Nanobody mutants against a Chryseobacterium CPCC domain protein

A phenylalanine on a helix is the landmark of this site on the cysteine-rich CPCC domain-containing protein from Chryseobacterium. The binder is a nanobody, numbered sequentially rather than by an antibody scheme. All structures and changes in binding described here are computed, and none is measured.

Target sequence: MTVFGSTKELNPCPCCNFKTIFEKGNYQICPVCFWEDDGNTDDMKTSSANHMTLKEAKENFKSKGAISDQFLKFVDKESEVKYYKNNYL

Starting nanobody: QVQLVESGGGLVQAGGSLRLSCAASGSISNIKILGWYRQAPGKERELVAAIIDGVRTVYADSVKGRFTISRDNAKNTVYLQMNSLKPEDTAVYYCNFFRSSGGRLPGEPDDYWGKGTPVTVSS

The two are predicted to dock like this:
Amino acid sequence: MTVFGSTKELNPCPCCNFKTIFEKGNYQICPVCFWEDDGNTDDMKTSSANHMTLKEAKENFKSKGAISDQFLKFVDKESEVKYYKNNYL
Amino acid sequence: QVQLVESGGGLVQAGGSLRLSCAASGSISNIKILGWYRQAPGKERELVAAIIDGVRTVYADSVKGRFTISRDNAKNTVYLQMNSLKPEDTAVYYCNFFRSSGGRLPGEPDDYWGKGTPVTVSS
């Protein structure tokens, strides 16, 4: 049985900026880039959950499609069809 | 701290079905990636199926539509239902629980592997 989903808008992932996160800082894994959202938004801070800085994760996503090679097999190949990207101001 | 035991493997004819089980000695509700891998002789271990964040499933292209991963948190068990089996599915099947580093104690392992259960699909 499918439970009716939340009407709350999804939050943008700090790494890839796709709207994928239900609750900020709750260690959800983003299906687009595989960033584990530990609440960190500082590019230069090393994330213990992800074992890299947010800046490193962003560069890896841009060049590879995930925060690291080991997670490429888990990312959602249809992410651009399923999720909206957040616009920066 | 988590021990994993696979069961349900064996010999089956092509077109047949098997259901693999992976029983965990502890709770699986906090494990971020619950997965099945397989390794055929002379090949590298490959992902078969995974449950990510408890809700999203991923399948290798070669098994989509034939295999279904599922879990039962009350029994701390992950299943792999394998239908329409082919000789190419012959391998040792391993379950793997990948715990995210969020909340992980120093020195605690990042993932856990079972010992494997062999599956042979005869033509």

That phenylalanine is the target's Phe74, initially surrounded by the nanobody's Ile33, Leu47, Ala50, Ile52 and Val58. Below, mutated residues belong to the nanobody and their contact partners to the target. Each mutant is compared with the parent sequence, the best design up to that point.

The first mutant combines Asp53 to Glu in CDR2 with Arg104 to Tyr in CDR3. Asp53 lies against Ile29 and hydrogen bonds to its backbone, while Arg104 grazes His51. Predicted stability is essentially unchanged, so neither mutation is kept. Glu53 preserves the hydrogen bond but loses the packing, and Tyr104 meets Tyr27.

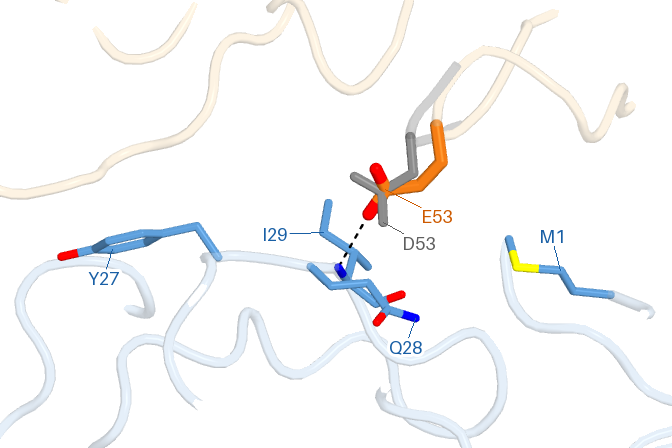
Asp53 to Glu near Tyr27, Gln28 and Ile29, with the old side chain gray, the new one orange and target residues blue. Each close-up shows one of several predicted models, with close polar atoms joined by dashes; some don't hold up in repeat predictions, and the text doesn't count them.

Asp53 to Thr, made alone, replaces the same partner of Ile29. It is predicted to stabilize the complex and is carried forward. Thr53 has no lasting contact, but the nanobody's Val55 now meets the target's Pro31, whose backbone accepts a hydrogen bond from the nanobody's Arg56. The benefit may come from letting the loop settle differently.

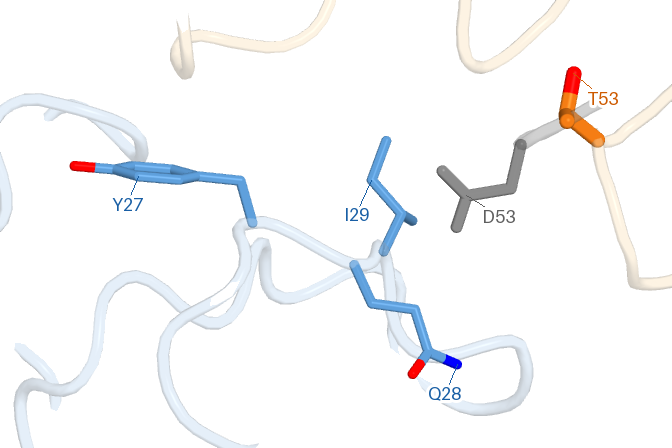
Asp53 to Thr beside the target's Tyr27, Gln28 and Ile29.

Ile31 to Phe in CDR1 and Thr53 to Arg change residues without steady partners. The complex is predicted to be about as stable as before, and the parent sequence stays. Phe31 remains uninvolved, while Arg53 lies along Ile29, bonds to the Tyr27 backbone and forms a salt bridge with Glu36. Losses elsewhere, including the Arg56 bond to the target's Pro31, may offset these gains.

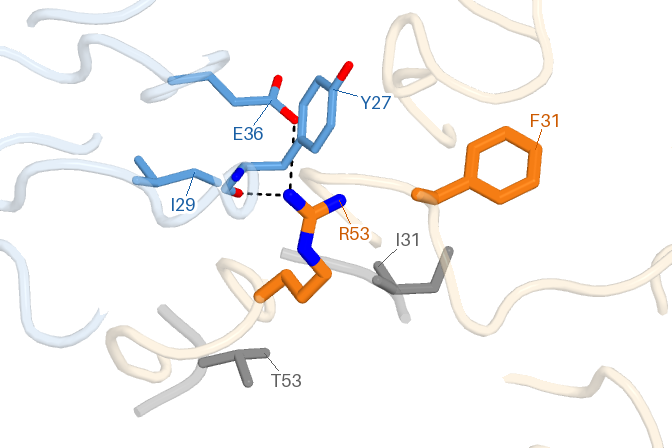
Thr53 to Arg and Ile31 to Phe, with the target's Tyr27, Ile29 and Glu36.

The next mutant pairs Val55 to Asp in CDR2 with Asp110 to Tyr in CDR3. Val55 touches Pro31, and Asp110 hydrogen bonds to His51. Together the mutations are predicted to stabilize the complex, and both enter the parent sequence. Asp55 has no steady partner, and Tyr110 rests against His51 without the bond. The gain may be indirect, since the nanobody's Lys32 acquires contact with Phe34 and a salt bridge to Glu36, and its Thr53 reaches Ile29.

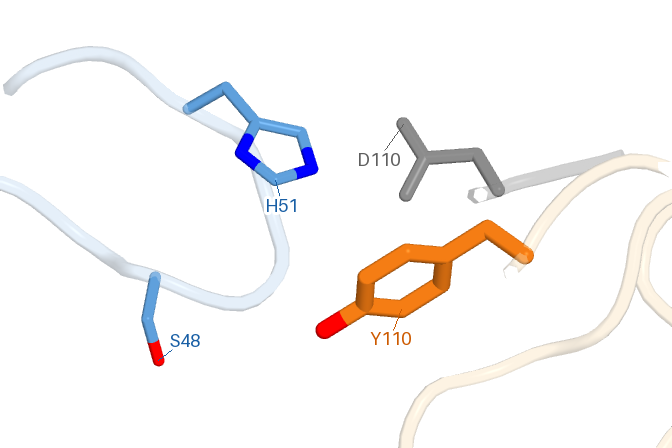
Asp110 to Tyr near the target's Ser48 and His51.

Arg56 to Phe in CDR2 comes with Gly102 to Lys in CDR3. Arg56 bonds to the Phe74 backbone and forms a salt bridge with Asp76, while Gly102 brushes Tyr27 and Glu36. This mutant is predicted to destabilize the complex and is dropped. The nanobody shifts, placing Phe56 against Pro31, Ser79, Lys82 and Tyr83, and Lys102 by Asn26 and Tyr27. These contacts apparently cannot replace the arginine's polar bonds and the lost hold of Lys32 on Phe34 and Glu36.

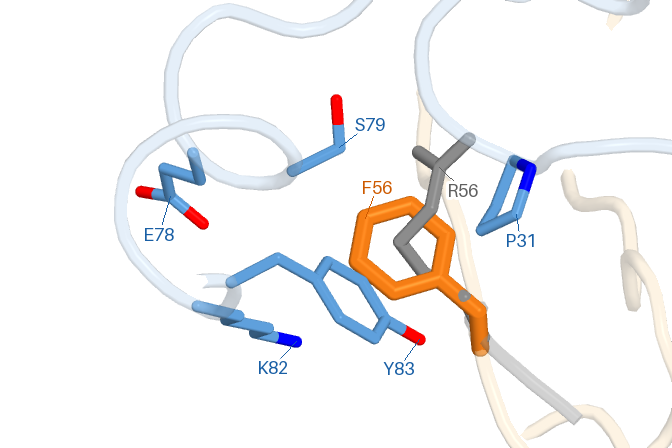
Arg56 to Phe near the target's Pro31, Ser79, Lys82 and Tyr83, with the old binder laid onto the new pose.

Ile31 to Phe returns alongside Gly102 to Ser. Ile31 has no regular partner, and Gly102 only skims Tyr27 and Glu36. The prediction is a more stable complex, so both are kept. Ser102 touches Tyr27, and the nanobody's Lys32 fits more closely against Glu36. Phe31 still makes no steady contact, leaving any contribution from it unexplained.

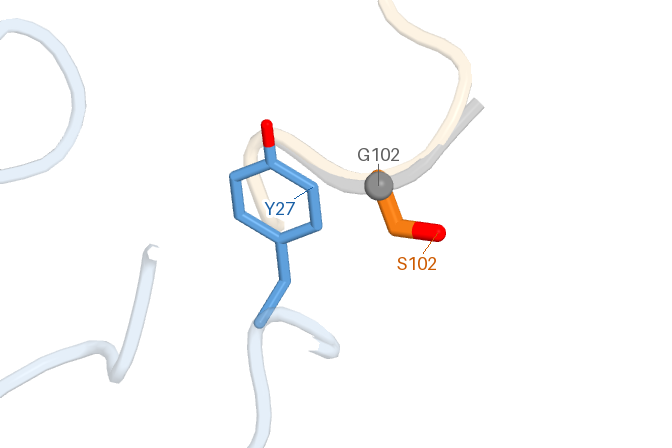
Gly102 to Ser beside the target's Tyr27.

Ala50 to Ile and Ile52 to Arg alter CDR2 where both residues touch Phe74 and Ile52 also touches Phe34. The pair is predicted to destabilize the complex greatly and is discarded. No reliable binding arrangement emerges. Extra bulk and a buried charge probably both suit this aromatic patch poorly.

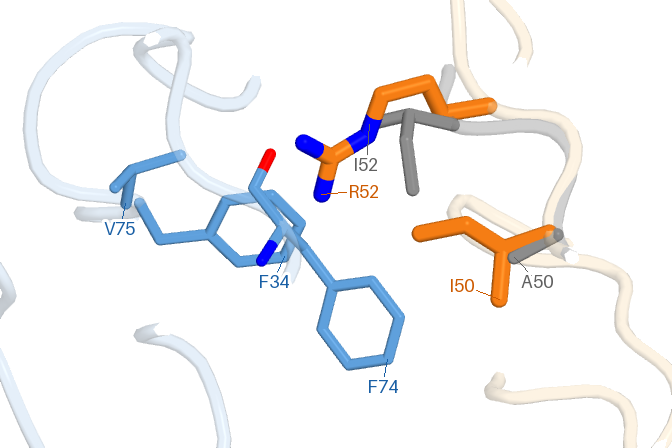
Ile52 to Arg and Ala50 to Ile, laid onto the earlier pose near the target's Phe34, Phe74 and Val75.

Another mutant joins Ile33 to Phe in CDR1 with Phe98 to Leu in CDR3. Ile33 spans Phe34, Phe71 and Phe74, and Phe98 leans on Phe71. A large destabilization is predicted, and the parent sequence stands. Leu98 still reaches Phe71, but Phe33 retains only Phe74, suggesting that a rigid ring fits this space less well than a branched chain.

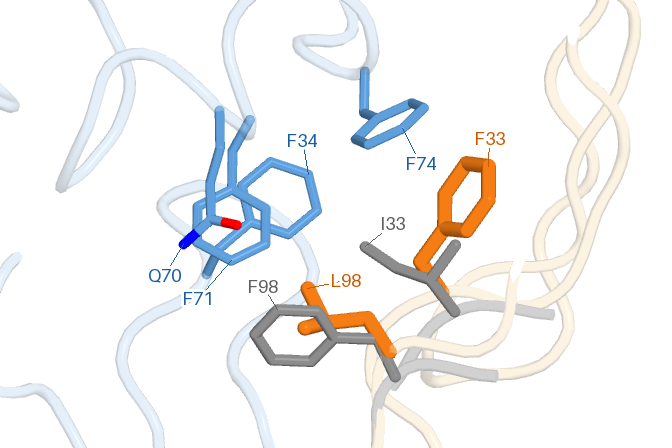
Ile33 to Phe and Phe98 to Leu among the target's Phe34, Gln70, Phe71 and Phe74.

Ile52 to Asn and Phe98 to Lys put polar groups in place of residues touching Phe34 and Phe74, and Phe71, respectively. They are predicted to destabilize the complex severely and are rejected. The nanobody cannot be placed with confidence, plausibly because these groups would give up water without finding polar partners.

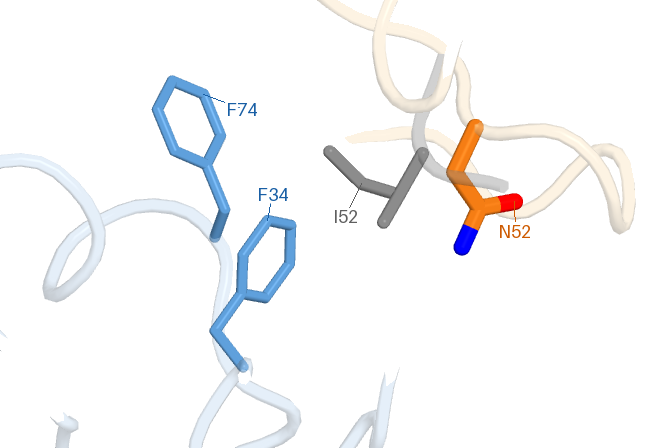
Ile52 to Asn, laid onto the earlier pose beside the target's Phe34 and Phe74.

Lys32 to Leu in CDR1 accompanies Ile52 to Phe. Lys32 touches Ile29 and Phe34 and pairs with Glu36, while Ile52 contacts Phe34 and Phe74. The modelled complex is far less stable, and neither is retained. Leu32 loses the salt bridge and Phe34. Phe52 keeps its partners, but the nanobody's Ile33 parts from Phe34, perhaps through crowding.

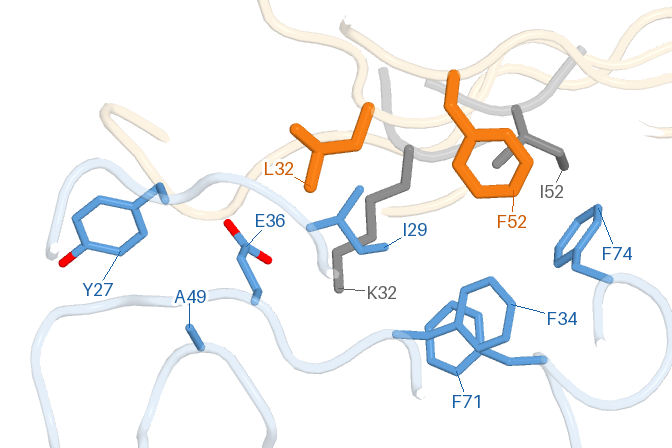
Lys32 to Leu and Ile52 to Phe, with the target's Ile29, Phe34, Glu36 and Phe74.

Arg56 to Glu and Phe98 to His replace the link to Asp76 and the Phe74 backbone, and the ring against Phe71. This combination is predicted to destabilize the complex sharply and is set aside. Glu56 bonds to Tyr83 instead, as might suit an acid repelled by Asp76. His98 loses Phe71 and only grazes Gln70.

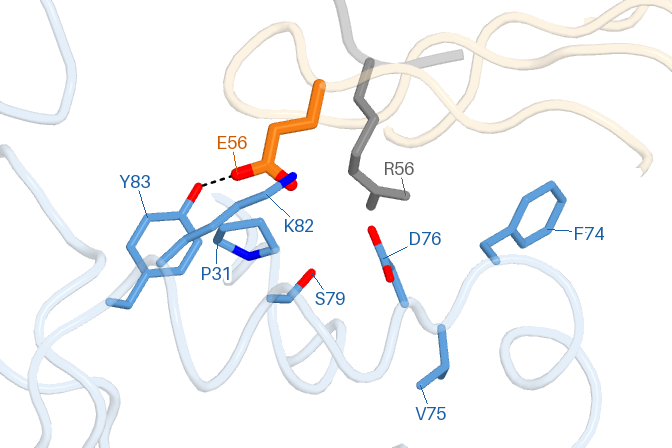
Arg56 to Glu near the target's Phe74, Asp76 and Tyr83.

Ile33 to Phe is next paired with Val58 to Ile in CDR2. Both old residues touch Phe74, and Ile33 also meets Phe34 and Phe71. Predicted stability falls steeply, so the parent sequence remains. Ile58 keeps Phe74, but Phe33 again misses Phe34, as does the nanobody's Lys32. The repetition casts suspicion on Phe33, although it is never tested alone.

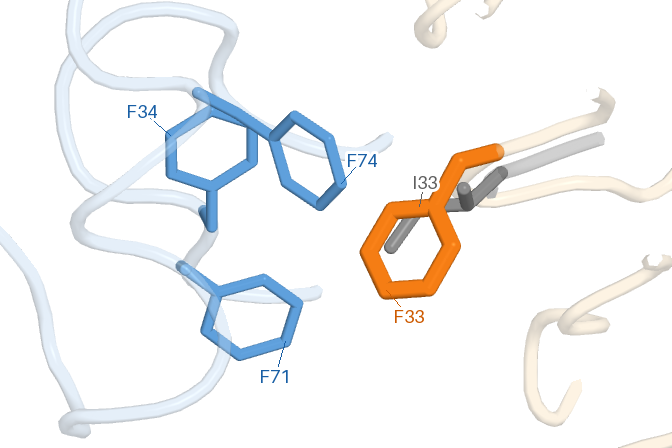
Ile33 to Phe among the target's Phe34, Phe71 and Phe74.

Lys32 to Arg and Thr53 to Asp change neighbours of Ile29, with Lys32 also holding Phe34 and Glu36. The mutant is predicted to destabilize the complex heavily and is not kept. It yields no trustworthy pose. Preserving the positive charge does not suffice here, though the return of the less favored Asp53 may share the blame.

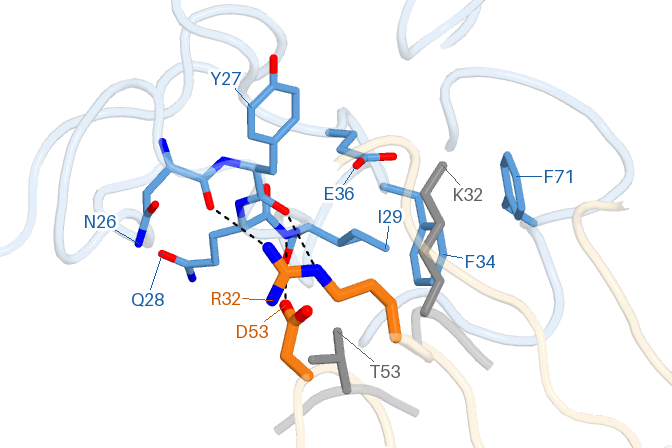
Lys32 to Arg and Thr53 to Asp near the target's Ile29, Phe34 and Glu36.

Lys32 to Thr shortens the side chain reaching Ile29, Phe34 and Glu36, while Ser102 to Tyr enlarges the one against Tyr27. Strong destabilization is predicted, and both are dropped. Tyr102 still meets Tyr27, but Thr32 keeps only Ile29, making the lost reach and charge the likelier cause.

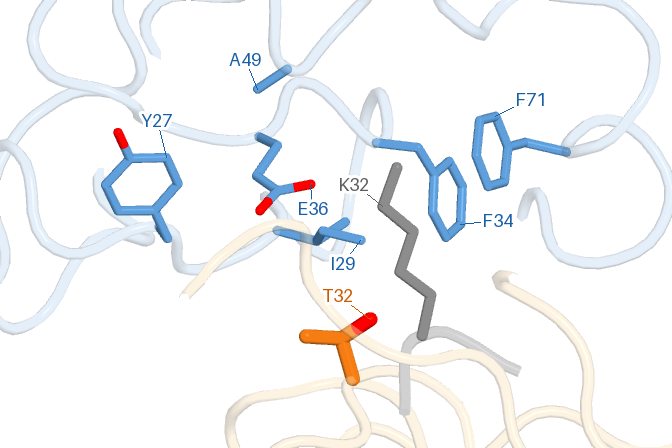
Lys32 to Thr with the target's Ile29, Phe34 and Glu36.

Ser102 to Gly and Tyr110 to Asp restore starting residues at positions touching Tyr27 and His51. The pair is predicted to stabilize the complex and is adopted. Gly102 gives up most contact, but Asp110 regains its hydrogen bond to His51, and the nanobody's Ser100 bonds to Glu36. The earlier gains may therefore owe more to the accompanying Asp55 and Phe31.

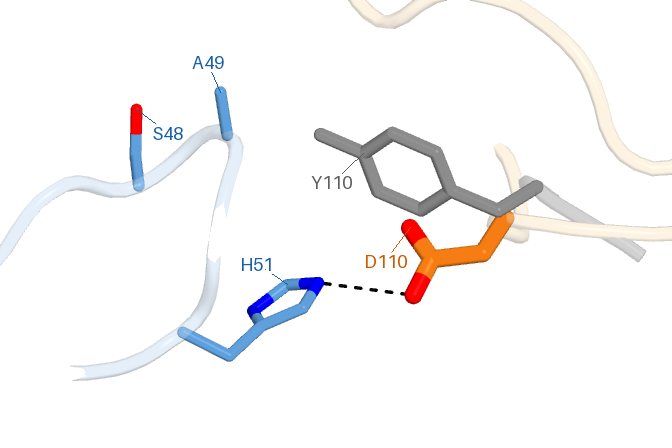
Tyr110 to Asp beside the target's Ser48, Ala49 and His51.

Arg56 to Asn removes the charge facing Asp76 and the Phe74 backbone, and Arg104 to Leu replaces a residue skimming Ser48 and His51. The mutations are predicted to destabilize the complex substantially and are discarded. Asn56 bonds to Tyr83 instead, Leu104 finds no steady partner, and the nanobody's Asp110 leaves His51. Losing the arginine's anchoring bonds again seems costly.

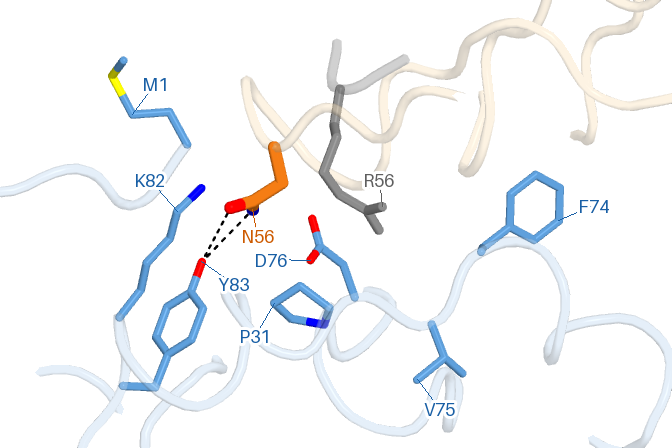
Arg56 to Asn near the target's Phe74, Asp76 and Tyr83.

The best design carries Ile31 to Phe, Asp53 to Thr and Val55 to Asp. Its interface is modelled with confidence, and it is predicted to form a far more stable complex than the starting nanobody.

Final nanobody: QVQLVESGGGLVQAGGSLRLSCAASGSISNFKILGWYRQAPGKERELVAAIITGDRTVYADSVKGRFTISRDNAKNTVYLQMNSLKPEDTAVYYCNFFRSSGGRLPGEPDDYWGKGTPVTVSS

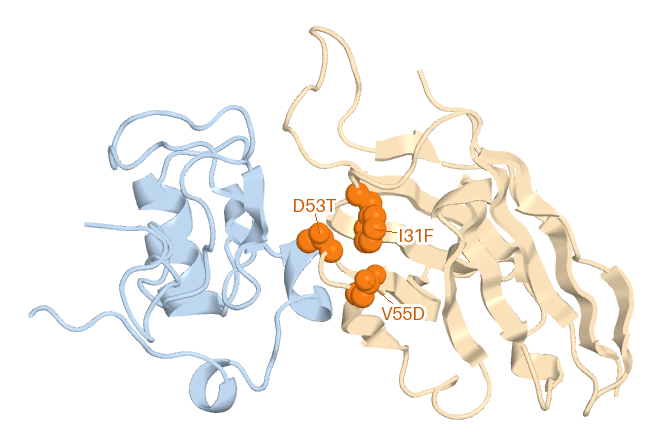
The final complex, with the target pale blue, the nanobody pale orange and side chains differing from the start as orange spheres.

The predictions favor a close hydrophobic fit around the target's Phe34, Phe71 and Phe74, supplied by the nanobody's Ile33, Ile52 and Phe98 with Leu47, Ala50 and Val58. They also favor long, positive side chains at the rim: the nanobody's Lys32 for the target's Glu36, and its Arg56 for Asp76 and the Phe74 backbone. In CDR3, Ser100 and Ser101 provide hydrogen bonds to the target's Glu36, and Asp110 to His51.

Since nearly all mutations come in pairs, individual blame is uncertain, but the predictions argue against adding bulk or polarity to the hydrophobic core, or replacing Lys32 or Arg56. The room for improvement appears to lie at peripheral nanobody positions such as 31, 53 and 55, where a residue may help its neighbours settle while making little contact itself.